The target was a YlxR domain-containing protein from Propionibacteriaceae.

Target sequence: MNPQRTCIGCRAVDDQTTLVRLVRQGVTVVDGTSPRLPGRGAYVHSHCLELAERRHAIRRAFGPGAELDPAARSVILRSGS

Starting nanobody, numbered sequentially along the chain: QVQLVESGGGLVQPGGSLRLSCAASGSVSNFIIVGWYRQAPGEQRESVASMFSDGSTNYADSVKGRFTISRDNAKNTVALQMNSLKPEDTAVYYCHAIVTVGDQNRAYWGQGTQVTVSS

The predicted pose of the binder on its target:
């Protein structure tokens, strides 16, 4: 059984391997899933990322000024727009 | 208790079409998000298409204009119509749903269905 984590967007618990791990580096939040980056992580389903953004969950998880790296966002959503 | 079961996968030639279906069993009244992910060998699972409870949809850029997610509430199913299939669409496709059960949200995954696009 893999570790279970809560998605910060939808608040459902799921297997860590089905979730993207977010990590704050300075003011920027990046994808820290593979390779696993050090630091406190927060977890989100790819399909829940926009919900997490609407609910301000990234700022809540990582504190004021934390913003998701646009490059990481594009890869997680599989969308360059 | 909710279970998701995918069907409709198979082998198809480039340019062909397939329709995937995901049937939900159990008491499923309120999806928050339903959708499809896919995973090719050696790759991480990636998003393909999703639908929110309000009917809004999102698609990966690589499938826009070719794939359509839809939902049939009468049959409690979610479908992915896949047209103009390409070899790079080859993967196991997983149905995924976030459902409100009581006062909690729960995530469910199907077992996956193989799609192979090859001449």
């Amino acid at each position: 059984m893999n570790p279970q984590r809560t998605c910060i967007g939808c608040r459902a618990v799921d297997d860590q391997t089905t979730l993207v791990r977010l990590v704050r580096q300075g003011v920027t939040v990046v994808d820290g899933t593979s390779p696993r980056l050090p630091g406190r992580g927060a977890y989100v389903h790819s399909h829940c990322l926009e919900l997490a953004e609407r609910r301000h969950a990234i700022r809540r998880a990582f504190g004021p000024g934390a913003e998701l790296d646009p490059a990481a966002r594009s890869v997680i959503l599989r969308s360059g727009s | 208790q909710v279970q998701l079961v995918e069907s409709g996968g198979g082998l198809v030639q480039p340019g062909g079409s397939l329709r995937l279906s995901c049937a939900a069993s159990g008491s499923v009244s309120n999806f928050i998000i339903v959708g499809w992910y896919r995973q090719a060998p050696g790759e991480q699972r990636e998003s393909v298409a999703s639908m929110f409870s309000d009917g809004s949809t999102n698609y990966a850029d690589s499938v826009k204009g070719r794939f359509t997610i839809s939902r049939d509430n009468a049959k409690n199913t979610v479908a992915l119509q896949m047209n103009s299939l390409k070899p790079e669409d080859t993967a196991v496709y997983y149905c995924h749903a976030i459902v409100t059960v009581g006062d909690q949200n729960r995530a469910y995954w199907g077992q996956g269905t193989q799609v192979t696009v090859s001449s």

All structures and binding effects described here were predicted by computation, and none was measured experimentally.

The first mutant combined Ile33→Leu, Asn58→Met and Ala107→Ser in the nanobody. Ile33 had rested against target His47 and Cys48, Asn58 had hydrogen-bonded to target Glu50, and Ala107 had touched target Asp14. Predicted binding was improved, and this became the running best. Leu33 kept both partners, Met58 lay against target Leu77, and Ser107 added a hydrogen bond to Asp14, whose carboxylate suits a hydroxyl donor. Nanobody Tyr37 gained a bond to the backbone of target Ser46, while nanobody Ser47 switched its bond from the target's Leu77 backbone to His47. Any of these changes may have helped.

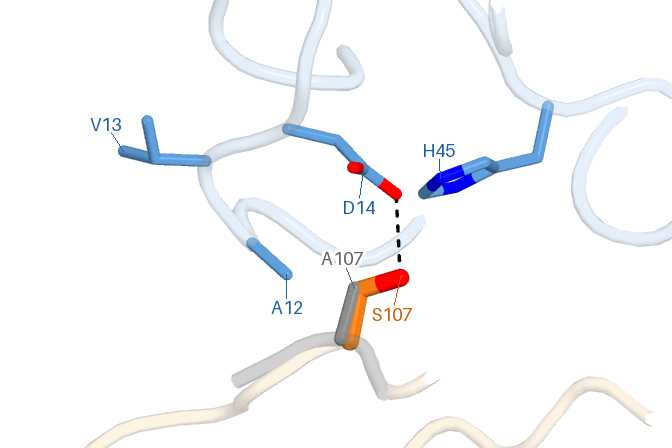
Ala107→Ser beside target Asp14 and His45, with the old side chain gray, the new one orange and target residues blue. Here and below, any dashes link polar atoms that lie close in one sampled model; a bond that most other predictions lack is treated as absent in the text.

His96→Tyr, Asn105→Glu and Ser107→Asp altered CDR3 residues that contacted the target's His45, Cys10 backbone and Asp14, respectively. Predicted binding was greatly reduced, and the mutant could not be placed reliably on the target. Repulsion between the new aspartate and target Asp14 was one plausible cause.

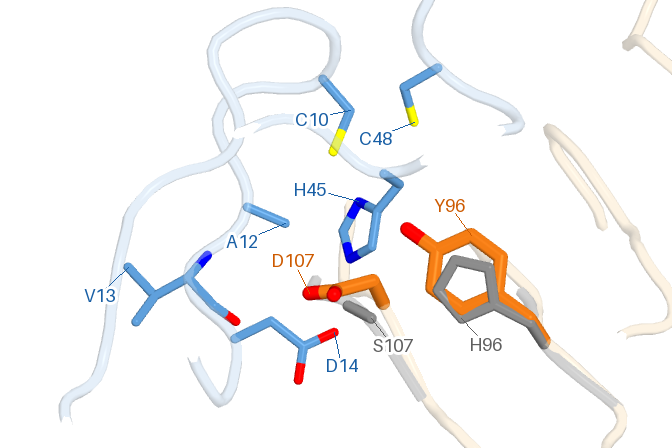
Ser107→Asp and His96→Tyr, overlaid on the earlier pose, near target Asp14 and His45.

Next came Ser50→Ala, Ile98→Pro and Asn105→His. On the target, Ser50 had touched His47, Ile98 had touched Cys10 and Cys48, and Asn105 had bonded to the Cys10 backbone. The mutant was expected to be a much weaker binder. No dependable complex emerged, perhaps because proline, lacking an amide hydrogen, disturbed the CDR3 backbone.

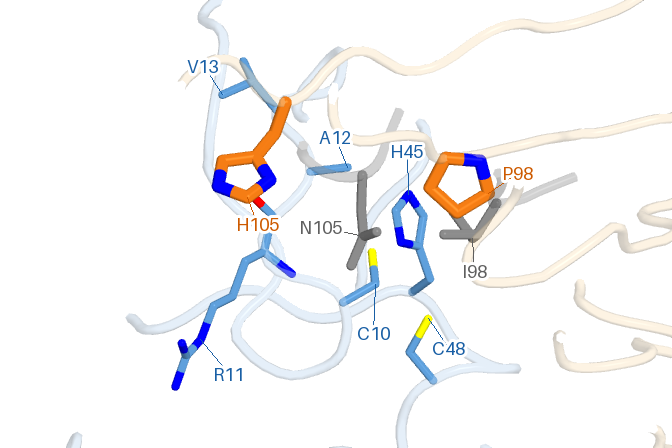
Ile98→Pro and Asn105→His near target Cys10 and Cys48.

Of the residues changed by Ser29→Gly, Ile32→Phe and Gly102→Arg, Ile32 had grazed target Leu51 and the others had no lasting contact. Predicted binding was stronger, and all three mutations were carried forward. Phe32 packed against Leu51, while Gly29 and Arg102 found no steady partner. The larger ring probably covered the hydrophobic leucine better, although it was not tested alone.

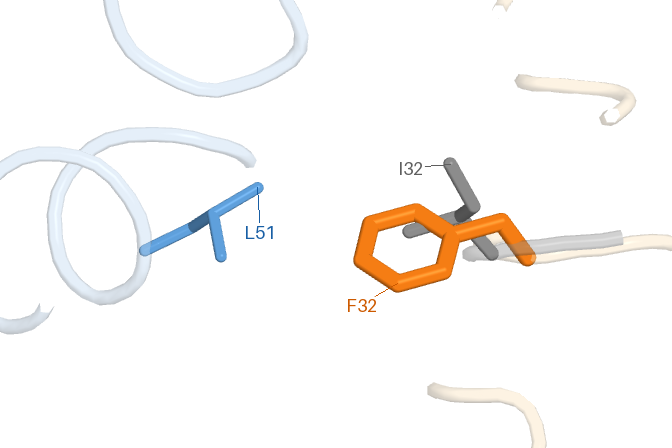
Ile32→Phe beside target Leu51.

Phe52→Lys, Met58→Tyr and Ile98→Tyr replaced residues that had, respectively, brushed target His47 and rested on target Leu77 and Cys10. Predicted binding was far weaker. The binding mode was uncertain, but rigid tyrosine rings may have fitted poorly where aliphatic side chains had sat.

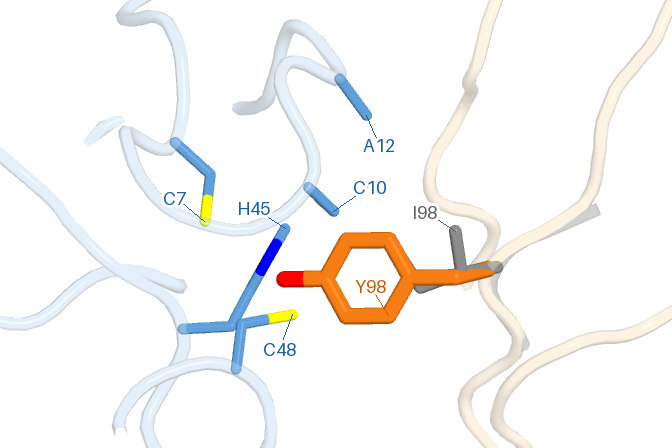
Ile98→Tyr, overlaid on the earlier pose, near target Cys10, His45 and Cys48.

Gly35→Lys and Ser50→Arg both fell beside target His47, which the glycine had grazed and the serine had packed against. Predicted binding was sharply reduced, with no reliable pose. Two long, positively charged side chains probably crowded the space that the histidine occupied.

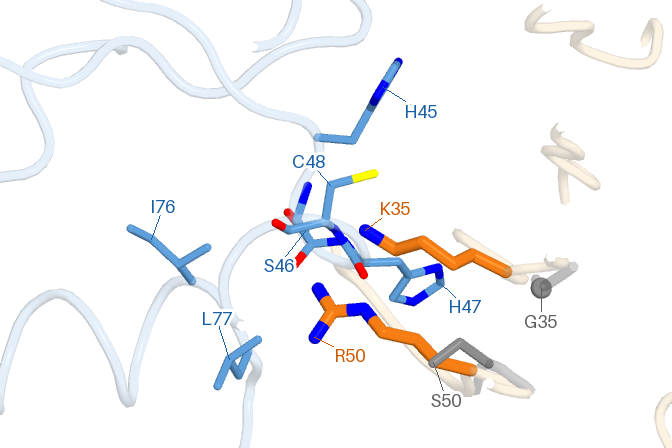
Ser50→Arg and Gly35→Lys, overlaid on the earlier pose, around target His47.

The following mutant carried Ser50→Asn, Asn105→Tyr and Ser107→Asn, at positions contacting the target's His47, Cys10 backbone and Asp14. It was expected to be a far weaker binder, and its contacts could not be assigned. Each replacement was larger, so crowding or the loss of well-placed hydrogen bonds could have contributed.

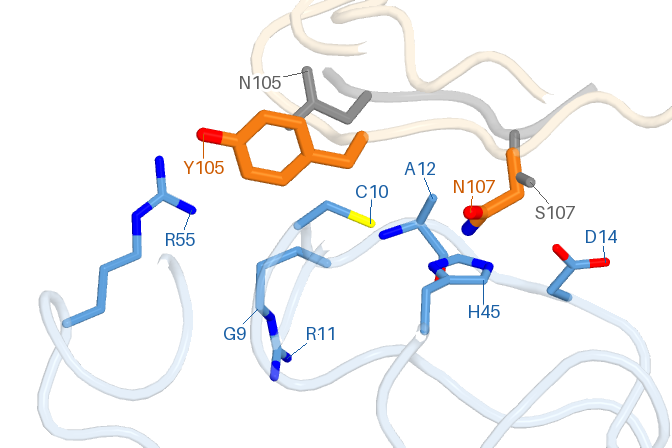
Asn105→Tyr and Ser107→Asn, overlaid on the earlier pose, near target Cys10 and Asp14.

Phe32→Tyr, Leu33→Arg and Phe52→Asp were introduced together. Phe32 had covered target Leu51, Leu33 had leaned on target His47, and Phe52 had just reached that histidine. Predicted binding was reduced. Tyr32 still met Leu51, Arg33 kept the His47 contact and added a hydrogen bond to its backbone, and Asp52 had no steady partner. The extra bond may not have repaid the cost of drawing charged groups partly out of water.

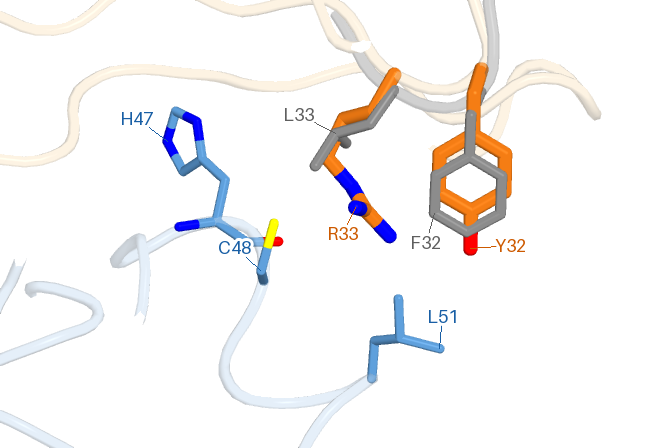
Leu33→Arg and Phe32→Tyr near target His47 and Leu51.

Phe32→Tyr was then paired with Ser50→Gln, changing the residues against target Leu51 and His47. Predicted binding was much weaker, and no trustworthy pose was obtained. Because Tyr32 had kept its contact in the preceding mutant, the longer side chain at position 50 was the likelier cause.

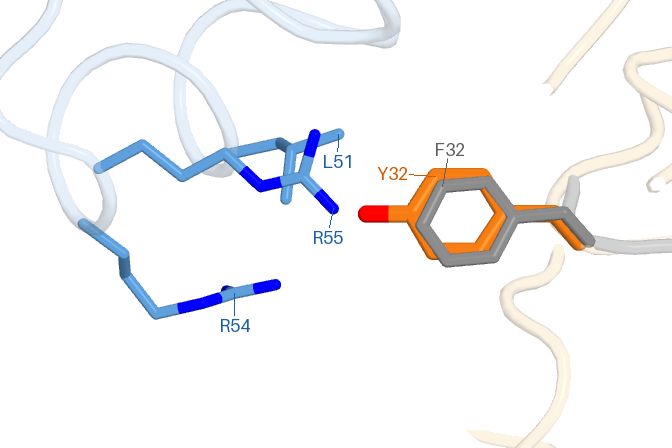
Phe32→Tyr, overlaid on the earlier pose, near target Leu51, Arg54 and Arg55.

Ser50→Leu, Met58→Tyr and His96→Gln changed the partners of target His47, Leu77 and His45, respectively. Predicted binding was greatly reduced, leaving the interface undefined. Leucine may have been too bulky beside His47, though the other positions had also been altered in earlier mutants that fared badly.

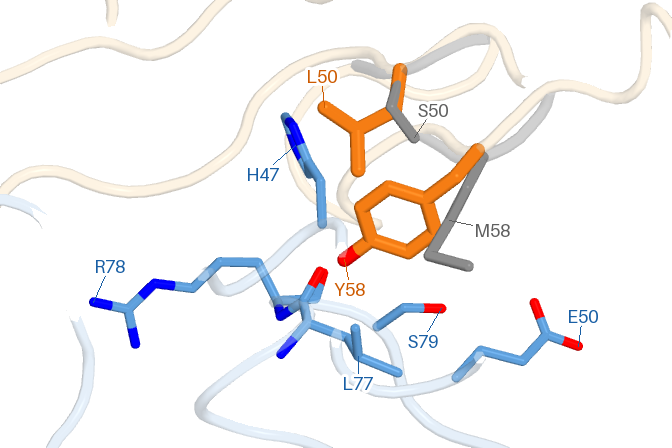
Met58→Tyr and Ser50→Leu, overlaid on the earlier pose, near target His47 and Leu77.

Another mutant combined Val34→Met, Ile98→Val and Ser107→Ala. Val34 had no regular target contact, Ile98 had touched target Cys10, and Ser107 had bonded to target Asp14. This was expected to be a much weaker binder, and it lacked a dependable pose. Alanine removed a hydrogen-bond donor and valine shortened a hydrophobic side chain, while methionine may have disturbed the nanobody's own packing.

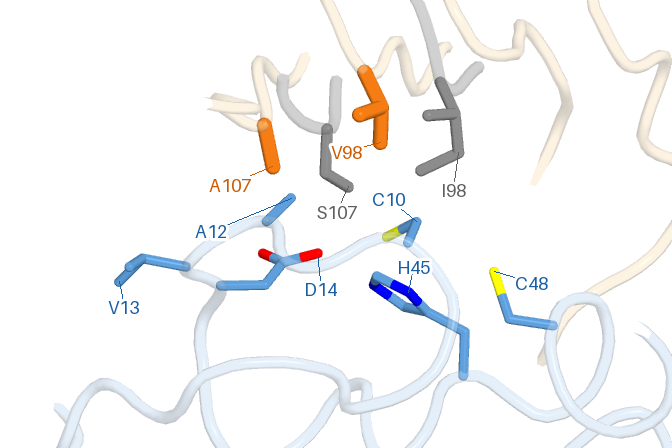
Ser107→Ala and Ile98→Val near target Asp14 and Cys10.

Leu33→Pro, Met58→Ile and Ser107→Ala affected contacts with target His47, Leu77 and Asp14. Predicted binding was far weaker, with no settled placement. The starting nanobody had formed an interface with Ala107, so proline's backbone constraint or isoleucine's branching probably contributed.

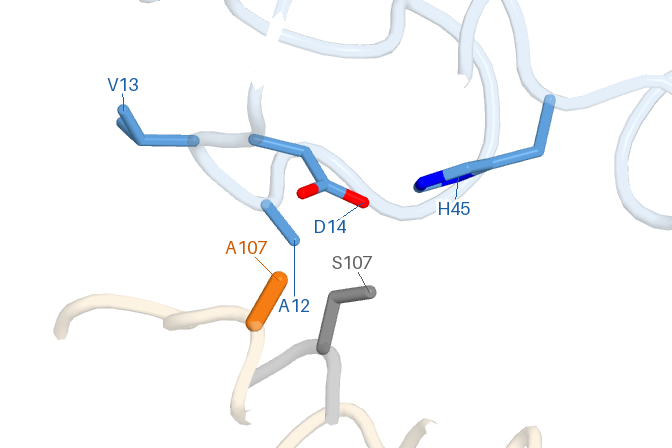
Ser107→Ala beside target Asp14 and His45.

Phe52→Pro and Ser56→Thr both lay in CDR2, where Phe52 had lightly touched target His47 and Ser56 had no steady partner. Predicted binding was improved, making this the running best. Neither new residue held a target contact, and nanobody Met58 lost its packing against target Leu77. The contacts did not explain the gain, though proline may have stiffened the loop in a useful shape.

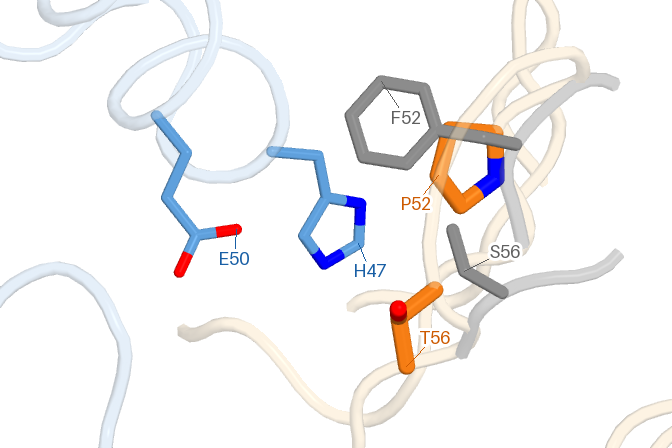
Phe52→Pro and Ser56→Thr near target His47 and Glu50.

Leu33→Phe, Arg106→Tyr and Ser107→Val replaced residues that had packed against target His47, grazed target Ala12 and bonded to target Asp14. Predicted binding was sharply reduced. Each position kept its neighbor, but Val107 could not supply the hydrogen bond. The nanobody also shifted, and although its Phe32 and Tyr37 found additional packing, Tyr37 lost its bonds to the backbone of target Ser46 and His47. The new packing apparently did not compensate.

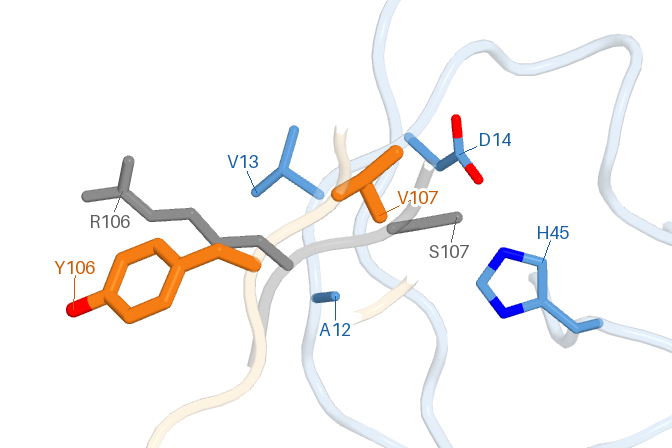
Ser107→Val and Arg106→Tyr near target Asp14 and Ala12.

Gly35→Phe, Ser50→Lys and Ser107→Ala changed two neighbors of target His47 and a hydrogen-bond partner of target Asp14. The mutant was expected to be a far weaker binder. It could not be positioned with confidence, plausibly because phenylalanine and lysine left the histidine too little room.

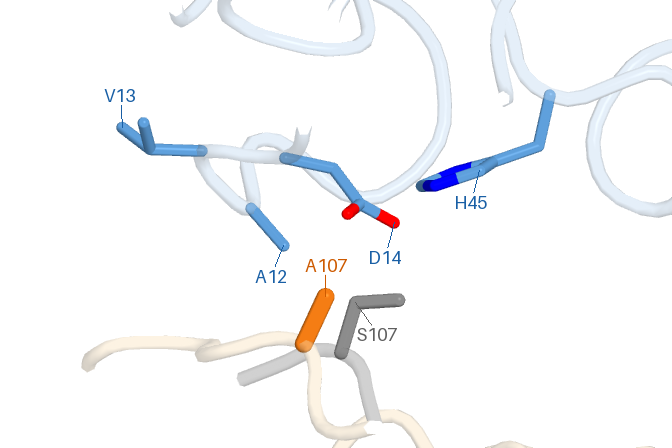
Ser107→Ala near target Ala12, Val13 and Asp14.

Gly35→Ala and Tyr59→Trp involved residues that had only brushed target His47 and Ser79, respectively. Predicted binding was much weaker. Ala35 packed against His47, and Trp59 grazed target Arg78. Nanobody Tyr37 gained a different bond to target Ser46 but lost those to the backbone of Ser46 and His47. Even a methyl group may have displaced this target segment, though tryptophan could not be excluded as the cause.

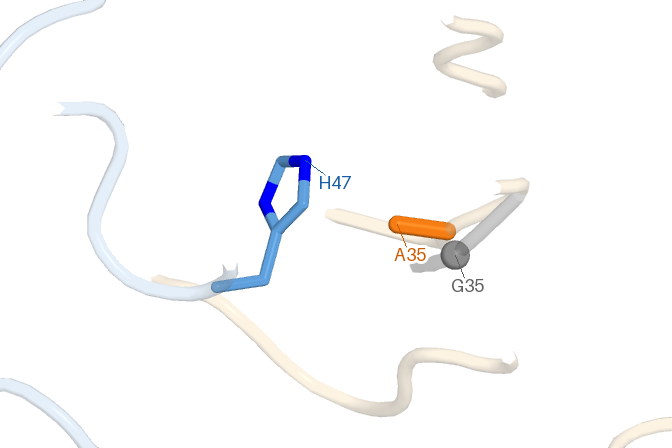
Gly35→Ala beside target His47.

Leu33→Ala and Ser50→Tyr, both at contacts with target His47, were combined with Arg106→Asn, where arginine had just reached target Ala12. Predicted binding was greatly reduced. Ala33 lost its contact, Tyr50 lay against His47, and Asn106 remained marginal. The pose shifted and, despite new contacts elsewhere, nanobody Tyr37 again lost its bonds to the target backbone, suggesting that the ring at position 50 had pushed the partners out of register.

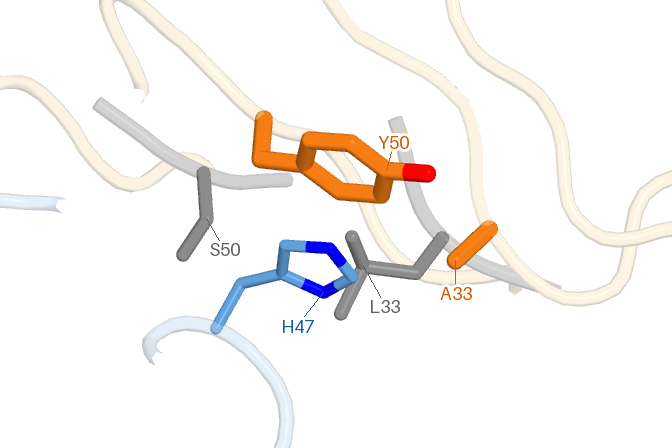
Ser50→Tyr and Leu33→Ala around target His47.

The best design overall carried Ser29→Gly, Ile32→Phe, Ile33→Leu, Phe52→Pro, Ser56→Thr, Asn58→Met, Gly102→Arg and Ala107→Ser. Its interface was modelled with confidence, and its predicted binding was far stronger than that of the starting nanobody.

Final sequence: QVQLVESGGGLVQPGGSLRLSCAASGSVGNFFLVGWYRQAPGEQRESVASMPSDGTTMYADSVKGRFTISRDNAKNTVALQMNSLKPEDTAVYYCHAIVTVRDQNRSYWGQGTQVTVSS

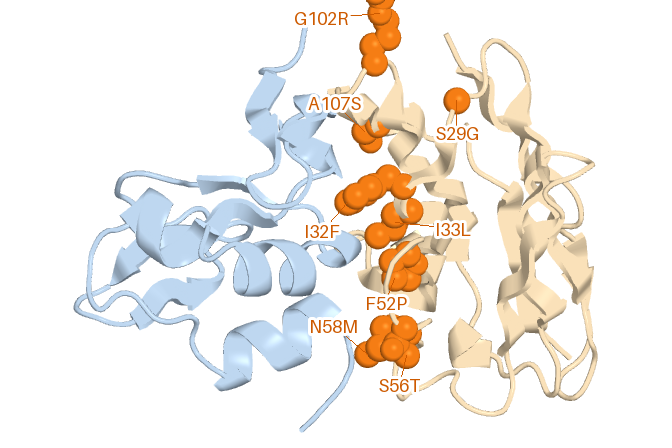
The final complex, with the target pale blue, the nanobody pale orange and side chains that differ from the start as orange spheres.

The predictions favored a binder that cradled target His47 with Leu33, Tyr37, Ser47 and Ser50, kept Gly35 small, and let Tyr37 bond to the target backbone. Around this center, they favored hydrophobic Phe32 and Ile98 against target Leu51 and Cys10, His96 against target His45, and hydrogen bonds from Asn105 to the target's Cys10 backbone and from Ser107 and Trp109 to target Asp14. The nanobody's framework, left unmutated, also supplied a salt bridge from Glu46 to target Arg78 and hydrogen bonds from Asp61 to target Arg78, Ser79 and Gly80.

The predictions disfavored added bulk at positions 35 and 50 and new charge around target His47. Every mutant that replaced the nanobody's Gly35, Ser50, His96, Ile98, Asn105 or Ser107 had much weaker predicted binding, although none of these residues was changed alone.